Client: The target is an N-terminal domain-containing protein from Bacteroidota: MKKYDPERHRQRLSDLMAQSNKVAQLVKEGTFNTINEALIECIYKADGHNEFYSFNEWKKRGARVKKGSEAFCLWGQPIPRTVKRENGEEDEKDFFPMAYVFSNLQVVTEDTK

The starting nanobody, numbered sequentially along its chain, is: QVQLVESGGGLVQAGGSLRLSCAASGYTSSIYQMGWYRQAPGKERELVAGINTFIDRTYYADSVKGRFTISRDNAKNTVYLQMNSLKPEDTAVYYCAAKVVSRVGKLYWGQGTQVTVSS

The two are predicted to dock like this:
Amino acid sequence: MKKYDPERHRQRLSDLMAQSNKVAQLVKEGTFNTINEALIECIYKADGHNEFYSFNEWKKRGARVKKGSEAFCLWGQPIPRTVKRENGEEDEKDFFPMAYVFSNLQVVTEDTK
Amino acid sequence: QVQLVESGGGLVQAGGSLRLSCAASGYTSSIYQMGWYRQAPGKERELVAGINTFIDRTYYADSVKGRFTISRDNAKNTVYLQMNSLKPEDTAVYYCAAKVVSRVGKLYWGQGTQVTVSS
Repeated sequence: MKKYDPERHRQRLSDLMAQSNKVAQLVKEGTFNTINEALIECIYKADGHNEFYSFNEWKKRGARVKKGSEAFCLWGQPIPRTVKRENGEEDEKDFFPMAYVFSNLQVVTEDTK
Repeated sequence: QVQLVESGGGLVQAGGSLRLSCAASGYTSSIYQMGWYRQAPGKERELVAGINTFIDRTYYADSVKGRFTISRDNAKNTVYLQMNSLKPEDTAVYYCAAKVVSRVGKLYWGQGTQVTVSS
């Protein structure tokens, strides 16, 4: 189990931004509604990884994330922020933190068979 | 629409090699994943190898790791599967598959090419 590592966090954010840029035009064109949808479909869905949910959402679905699983990164809920323009006017801009999801291959269902 | 045509299948002795090709045509700029699946008689079609075209990431079924290599020629919209150290259990029809952004969630399939590995 890895402790929080600020450099690892910055690297993951950098990777998320680079991957988002590769799919950004598809969202702009309307092929996908959001960057997260495009990331999942175009980049993360591979090799049997087909469903992606947060830790808590898997728990609600009767599954738990395996210890040591490395999450996939998405953009989290927007956080509105006020920023100033060069002319002194104020804008409201949304900032997106990272969010973490795990695939169907990283969980164990708690159903008995 | 995208069309996929496989070639390179055939009969080979165990321990031998084959190279499969899959040429894509049509609206190929929409392809974001390509790969190879195989189906032996009486078995389900299974993934063999794939490549993500956005990030050039490859992936392989455990049964073929170290023996098979997927690669892509972007200039020709062609994906290759180099199959080395072939075993009789590799005998199957091999299908090229692609995912395209114009039909999210849909896999496009080629017609398949037979690979037969004799002992």

Consultant: Every structure here, and every gain or loss in binding, is a computational estimate rather than a measurement.

Client: Tell me whether glutamate in place of the binder's Gly105, in CDR3, affects binding.

Consultant: It seems to: predicted binding weakens. Gly105 grazes the target's Glu41, and the candidate has no reliable bound arrangement, perhaps because two negative charges would meet. The starting design remains the reference, our best so far.

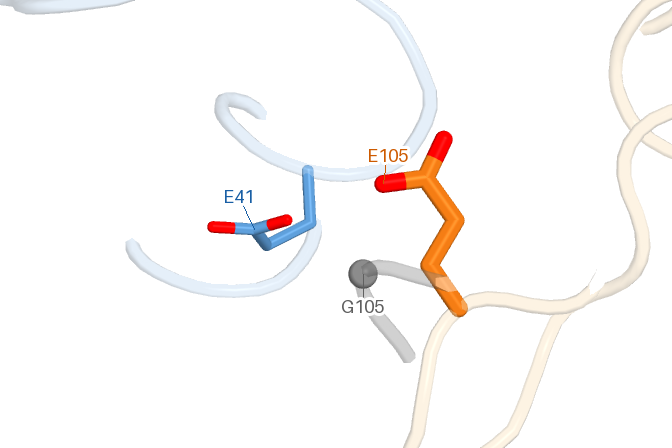
Glutamate (orange) in place of the binder's Gly105 (gray), with the target's Glu41 in blue. Only one of the repeated predictions is pictured each time, with dashes for its possible hydrogen bonds; some don't hold up in repeat predictions, and the text doesn't count them.

Client: With leucine in place of Phe54 in CDR2, plus threonine in place of Val101 and aspartate in place of Ser102 in CDR3, does the nanobody bind less or more avidly?

Consultant: More avidly, by prediction, so this becomes the reference. Phe54 rests against the target's Lys22, Leu26 and Cys42, whereas leucine only brushes Lys22, Val23 and Cys42. Threonine keeps valine's contact with target Leu26, and neither residue at 102 has a lasting partner. These contacts don't explain the gain, and no single replacement can take the credit.

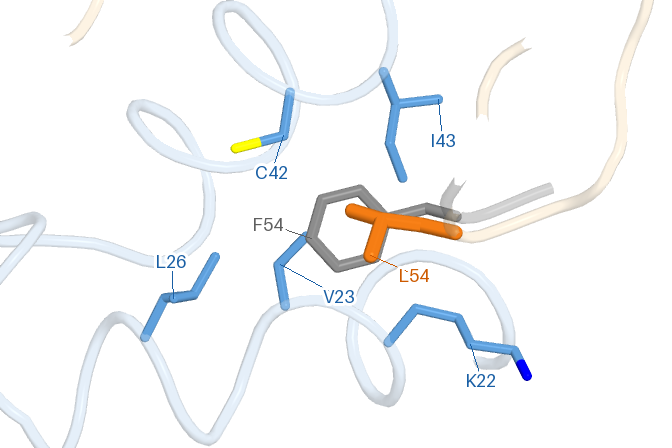
Leucine in place of Phe54, with target Lys22, Val23, Leu26 and Cys42.

Client: State how methionine in place of Gln33, in CDR1, alters the interaction.

Consultant: The modelled interaction is greatly diminished. Gln33 hydrogen-bonds to the backbone of target Lys45. Methionine has similar reach but no amide, which may be why the candidate finds no convincing fit.

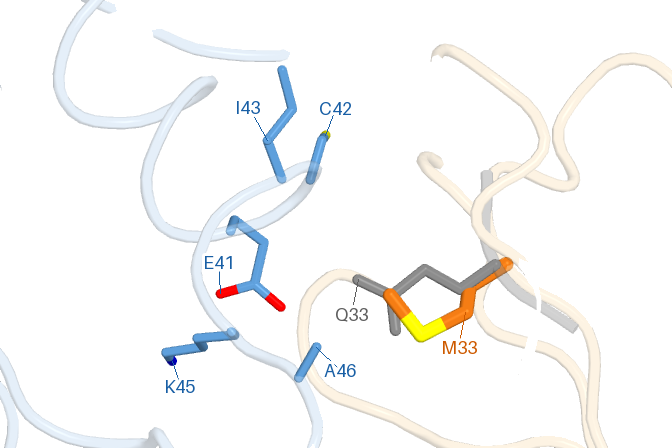
Methionine in place of Gln33, with target Cys42, Lys45 and Ala46.

Client: Would tryptophan in place of Tyr32, also in CDR1, make the binder better?

Consultant: Probably not; it looks far worse. Tyr32 lies against the target's Glu41 and Cys42 and hydrogen-bonds to Glu41. The candidate cannot be placed with confidence, plausibly because tryptophan is bulkier and lacks the hydroxyl.

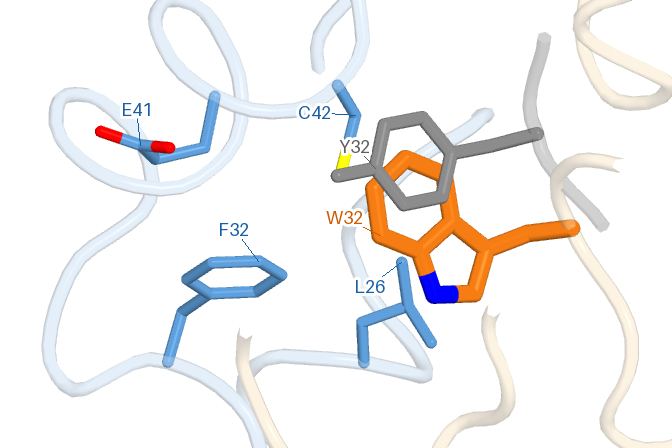
Tryptophan in place of Tyr32, with target Leu26, Phe32, Glu41 and Cys42.

Client: Tell me whether serine in place of Tyr32, leucine in place of Ile55 and glutamine in place of Thr101, one in each CDR, affect binding.

Consultant: They seem to: predicted binding weakens sharply. In the reference, Tyr32 meets target Glu41 and Cys42, Ile55 meets target Ile43, and Thr101 meets target Leu26. No dependable complex emerges now. Losing the aromatic ring is a possible cause, but the three effects cannot be separated.

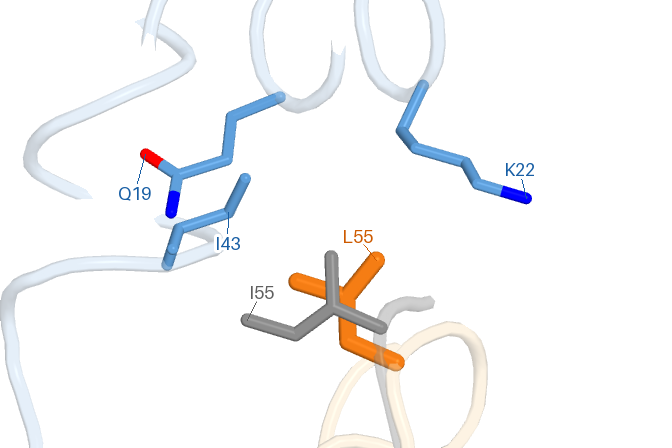
Leucine in place of Ile55, overlaid on the reference pose, with target Gln19, Lys22 and Ile43.

Client: Does a candidate with proline in place of Asn52 and histidine in place of Tyr59, both in CDR2, bind less or more avidly?

Consultant: Much less avidly, the prediction says. Asn52 hydrogen-bonds to the backbone of target Cys42, and Tyr59 covers target Ala46 and Asp47; the candidate's placement is uncertain. Proline cannot donate a hydrogen bond and may distort the loop, while histidine offers a smaller, more polar ring.

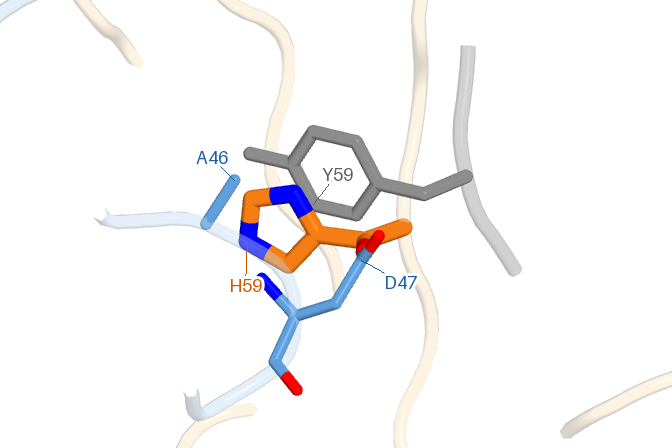
Histidine in place of Tyr59, with target Ala46 and Asp47.

Client: State how arginine in place of Tyr32, lysine in place of Gln33 and aspartate in place of CDR2's Arg57 alter the binder's interaction.

Consultant: It is predicted to be severely diminished. Tyr32 and Gln33 supply hydrogen bonds to target Glu41 and Lys45, and Arg57 skims target Gln19 and Ile43. The candidate has no trustworthy pose, so adding positive charge near the target's Glu41 apparently cannot make up for what is removed.

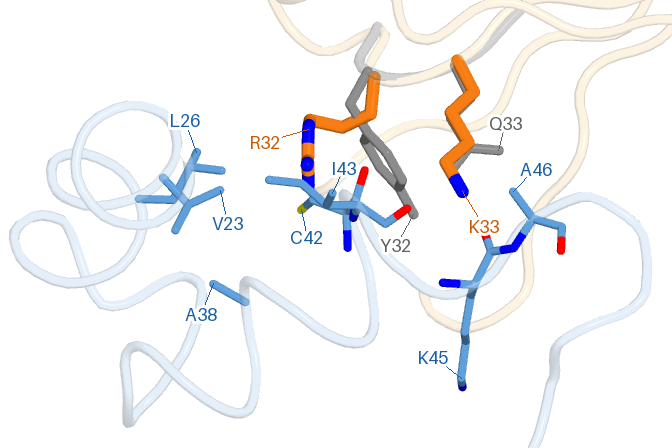
Arginine in place of Tyr32 and lysine in place of Gln33, overlaid on the reference pose, with target Cys42, Ile43 and Lys45.

Client: Would phenylalanine in place of Tyr59 and valine in place of Thr101 make the binder better?

Consultant: Probably not; it looks much worse. Tyr59 contacts target Ala46 and Asp47, and Thr101 contacts target Leu26, but their successors cannot be located reliably. Each replacement removes a hydroxyl, yet neither hydroxyl shows a hydrogen bond to the target, so the contacts leave this loss unexplained.

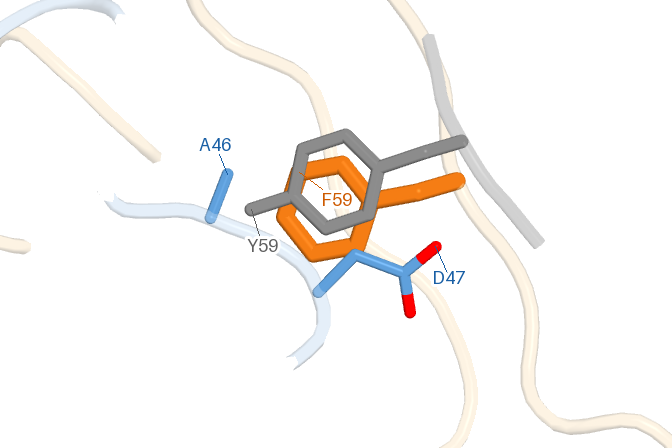
Phenylalanine in place of Tyr59, with target Ala46 and Asp47.

Client: Tell me whether valine in place of the binder's Leu54 and alanine in place of Val100, in CDR3, affect binding.

Consultant: They seem to: predicted binding improves, and both enter the reference. Where leucine makes glancing contact, valine sits against target Lys22 and Ile43, and its backbone hydrogen-bonds to Lys22. The binder's Asn52 gains a bond to the target backbone at Ile43, while its Lys99 loses one at Lys45. The shorter valine may let CDR2 settle closer. Position 100 has no steady contact before or after, but could contribute indirectly.

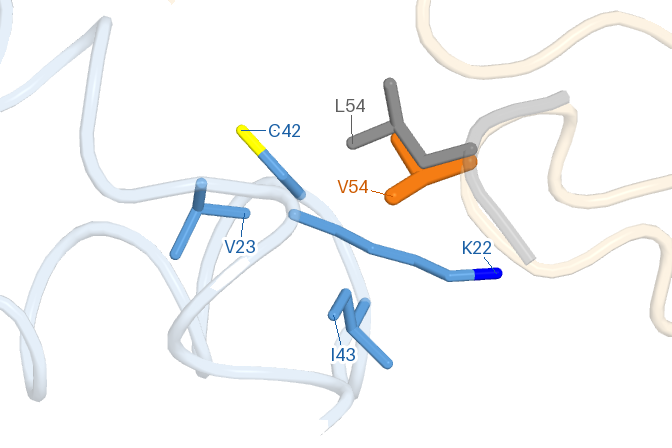
Valine in place of Leu54, with target Lys22, Val23, Cys42 and Ile43.

Client: With isoleucine in place of Asn52, does the nanobody bind less or more avidly than the reference?

Consultant: Far more avidly, as modelled, making this the new reference. Asparagine's hydrogen bonds to the target backbone at Cys42 and Ile43 give way to nonpolar contact with Ile43 and Ala46. The binder's Gln33 picks up a bond to the backbone of target Cys42, and Lys99 regains its bond to target Lys45, although Val54 no longer leans on target Lys22. This patch seems to suit a branched hydrophobic side chain, with neighbours satisfying the target's backbone.

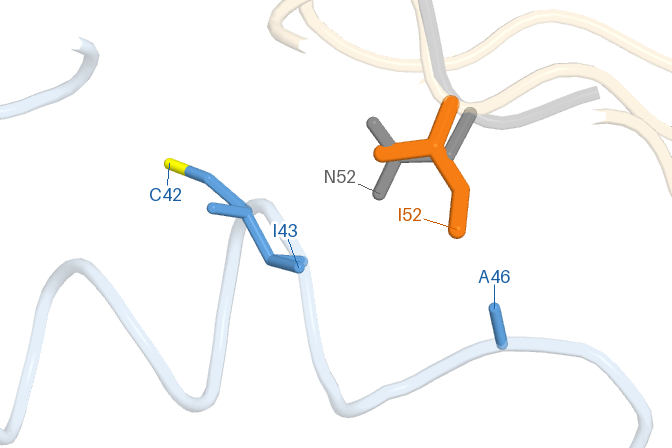
Isoleucine in place of Asn52, with target Cys42, Ile43 and Ala46.

Client: State how methionine in place of Ile52 and isoleucine in place of Thr101 alter the binder's interaction.

Consultant: The computed interaction is greatly diminished. Methionine still reaches target Ile43 and Ala46, but position 101, which touches target Leu26 and Thr31 in the reference, keeps only Thr31. The bonds just gained by the binder's Gln33 and Lys99 disappear, as does Val54's contact with target Ile43. Shape, and not just hydrophobicity, appears to matter.

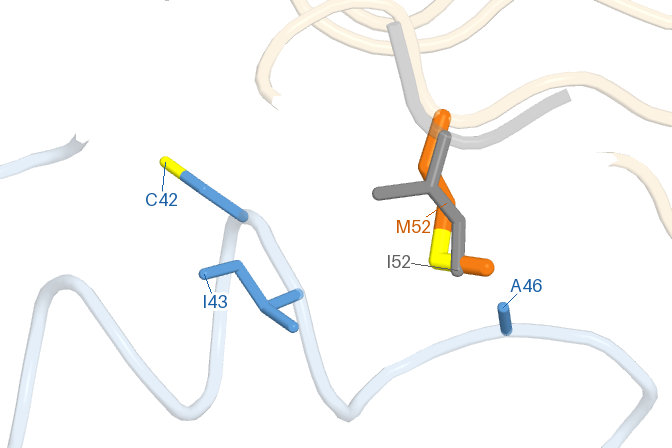
Methionine in place of Ile52, with target Cys42, Ile43 and Ala46.

Client: Would tryptophan in place of Ile52 and arginine in place of Val54 make the binder better?

Consultant: Probably not; it looks far worse. Both reference residues nestle against target Ile43, with Ile52 also on target Ala46. No credible complex is modelled with the replacements, whose bulk may overcrowd that patch.

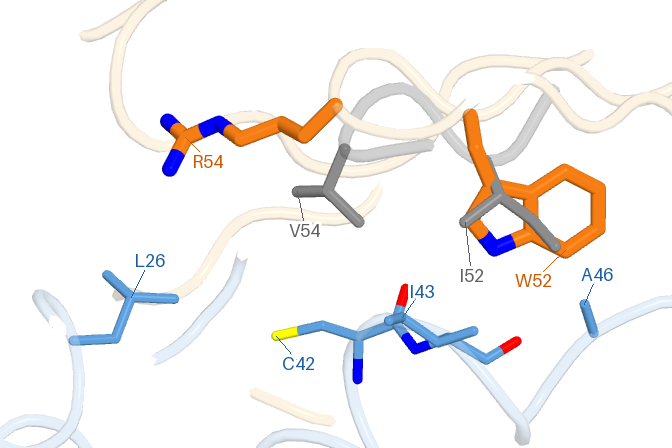
Tryptophan in place of Ile52 and arginine in place of Val54, overlaid on the reference pose, with target Cys42, Ile43 and Ala46.

Client: Tell me whether tyrosine in place of Lys99, histidine in place of Thr101 and asparagine in place of Val104, all in CDR3, affect binding.

Consultant: They seem to: expected binding falls steeply. The original residues respectively bond to the target's Lys45 backbone, touch its Leu26 and Thr31, and lie against its Phe32 and Glu41. The candidate's position is unresolved, possibly because all three footholds change together.

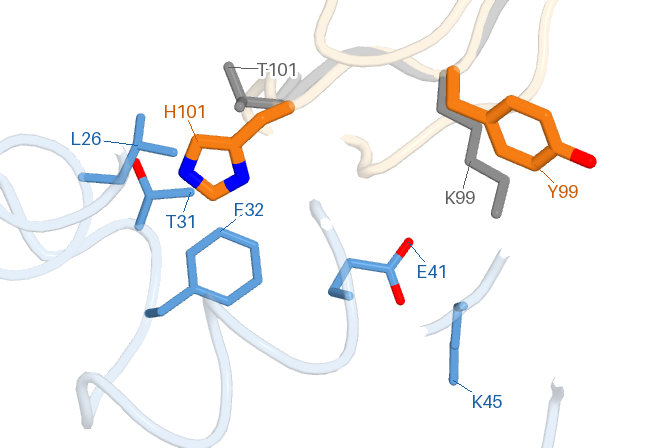
Histidine in place of Thr101 and tyrosine in place of Lys99, overlaid on the reference pose, with target Leu26, Thr31 and Lys45.

Client: With leucine in place of Tyr32 and tyrosine in place of Ile52, does the nanobody bind less or more avidly?

Consultant: Far less avidly, by prediction, and with no clear docking arrangement. Leucine cannot reproduce Tyr32's hydrogen bond to target Glu41, and tyrosine may be too large where Ile52 meets target Ile43 and Ala46. Either could be responsible.

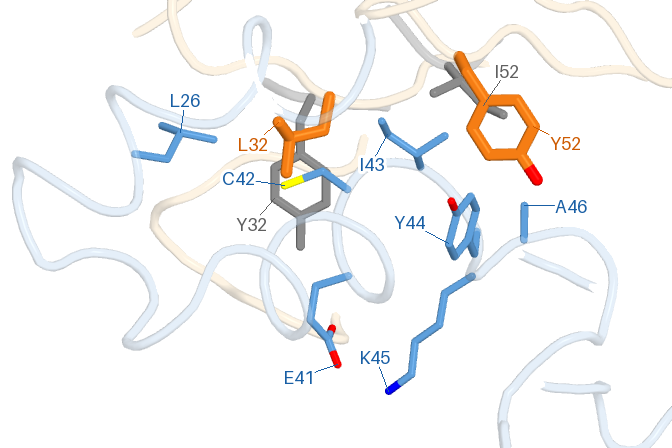
Tyrosine in place of Ile52 and leucine in place of Tyr32, with target Glu41, Cys42, Ile43 and Ala46.

Client: State how lysine in place of Tyr32, leucine in place of Val54 and phenylalanine in place of Tyr59 alter the binder's interaction.

Consultant: It is predicted to be much diminished. Lysine keeps contact with target Cys42 but loses Glu41 despite their opposite charges, and the binder's Val104 also leaves that glutamate. Leucine trades valine's hold on target Ile43 for faint contact with Lys22, Val23 and Cys42. Phenylalanine preserves the contacts with target Ala46 and Asp47, though that doesn't show it is harmless.

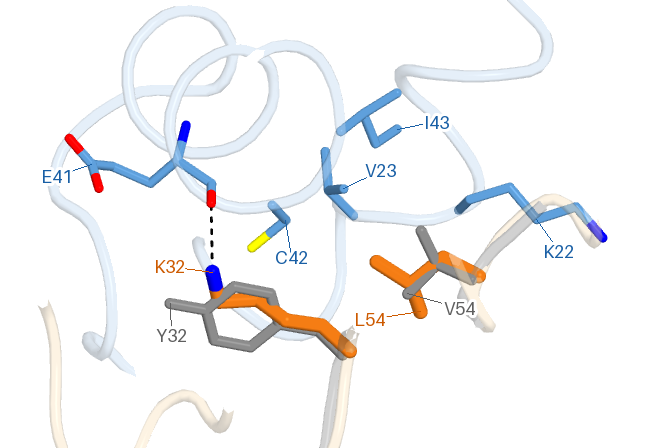
Lysine in place of Tyr32 and leucine in place of Val54, with target Lys22, Glu41, Cys42 and Ile43.

Client: Would glutamine in place of Tyr59 and alanine in place of Gly105 make the binder better?

Consultant: Probably not; it looks much worse. Glutamine retains target Asp47 but loses Ala46. Alanine's backbone hydrogen-bonds to target Glu41, which glycine merely grazes. Losing the ring may outweigh that new bond, although alanine could carry its own cost.

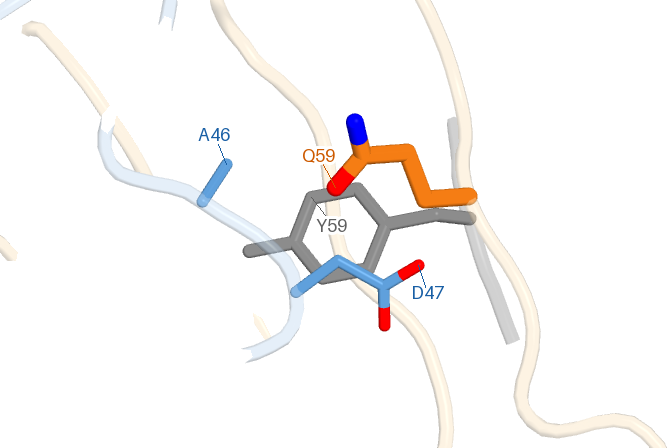
Glutamine in place of Tyr59, with target Ala46 and Asp47.

Client: Tell me whether tryptophan in place of both the binder's Tyr32 and Tyr59 affects binding.

Consultant: It seems to: predicted binding weakens greatly. The tyrosines cover the target's Glu41, Cys42, Ala46 and Asp47, while the larger rings yield no reliable fit. This echoes tryptophan at 32 alone, so it says little about position 59.

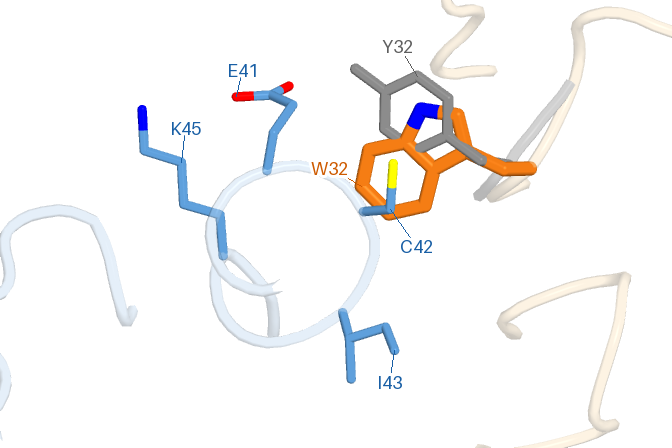
Tryptophan in place of Tyr32, overlaid on the reference pose, with target Glu41, Cys42, Ile43 and Lys45.

Client: With phenylalanine in place of Val54 and methionine in place of Val104, does the nanobody bind less or more avidly?

Consultant: Less avidly, as computed, so the reference stands. Phenylalanine extends valine's contact with target Ile43 to Lys22, Val23, Leu26 and Cys42, and methionine keeps target Phe32 and Glu41. However, the binder's Tyr32 loses both its hydrogen bond and its packing with target Glu41, which may cost more than the wider contact earns.

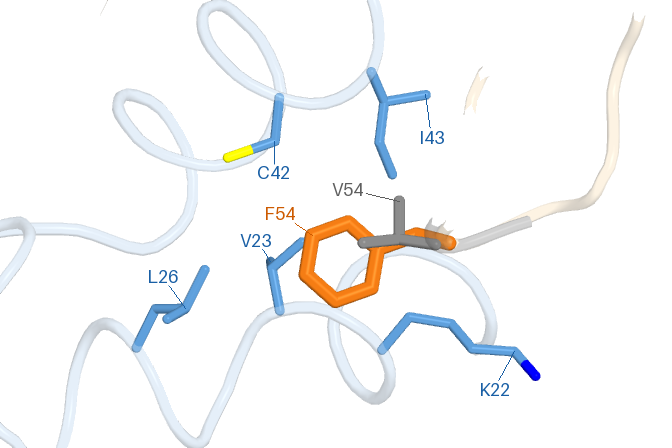
Phenylalanine in place of Val54, with target Lys22, Val23, Leu26, Cys42 and Ile43.

Client: Which candidate is best overall?

Consultant: The one carrying Ile52, Val54, Ala100, Thr101 and Asp102. Its interface is confidently modelled, and it is predicted to bind far better than the starting design: QVQLVESGGGLVQAGGSLRLSCAASGYTSSIYQMGWYRQAPGKERELVAGIITVIDRTYYADSVKGRFTISRDNAKNTVYLQMNSLKPEDTAVYYCAAKATDRVGKLYWGQGTQVTVSS

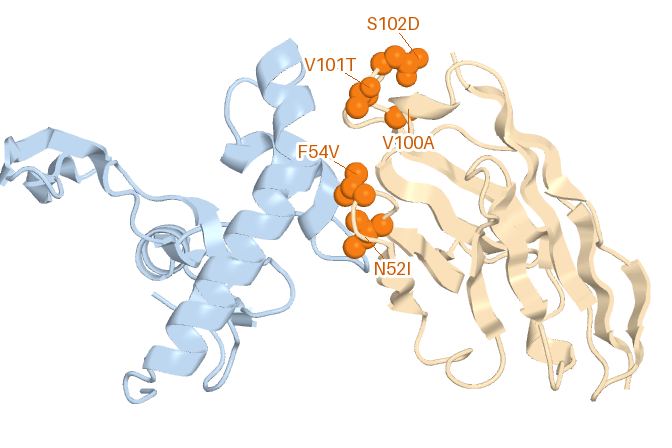
The whole final complex, with the target pale blue, the binder pale orange and side chains that differ from the start as orange spheres.

Client: What does this target want from a binder?

Consultant: The predictions favor compact, branched hydrophobic residues in CDR2: isoleucine at 52 against target Ile43 and Ala46, the only gain traced to a single replacement, and probably valine at 54. In CDR1 they favor Tyr32, whose ring and hydroxyl suit target Glu41 and Cys42, and Gln33, whose amide can bond to the target backbone at Cys42 and Lys45.

On evidence from combined replacements only, they also favor keeping Ile55 on target Lys22 and Ile43, Tyr59 over target Ala46 and Asp47, Lys99 bonded to the target's Lys45 backbone, Thr101 on target Leu26 and Thr31, and Val104 on target Phe32 and Glu41.

They disfavor glutamate at binder position 105, longer or bulkier side chains at 52 and 54, and extra contact that comes at the expense of the CDR1 hydrogen bonds.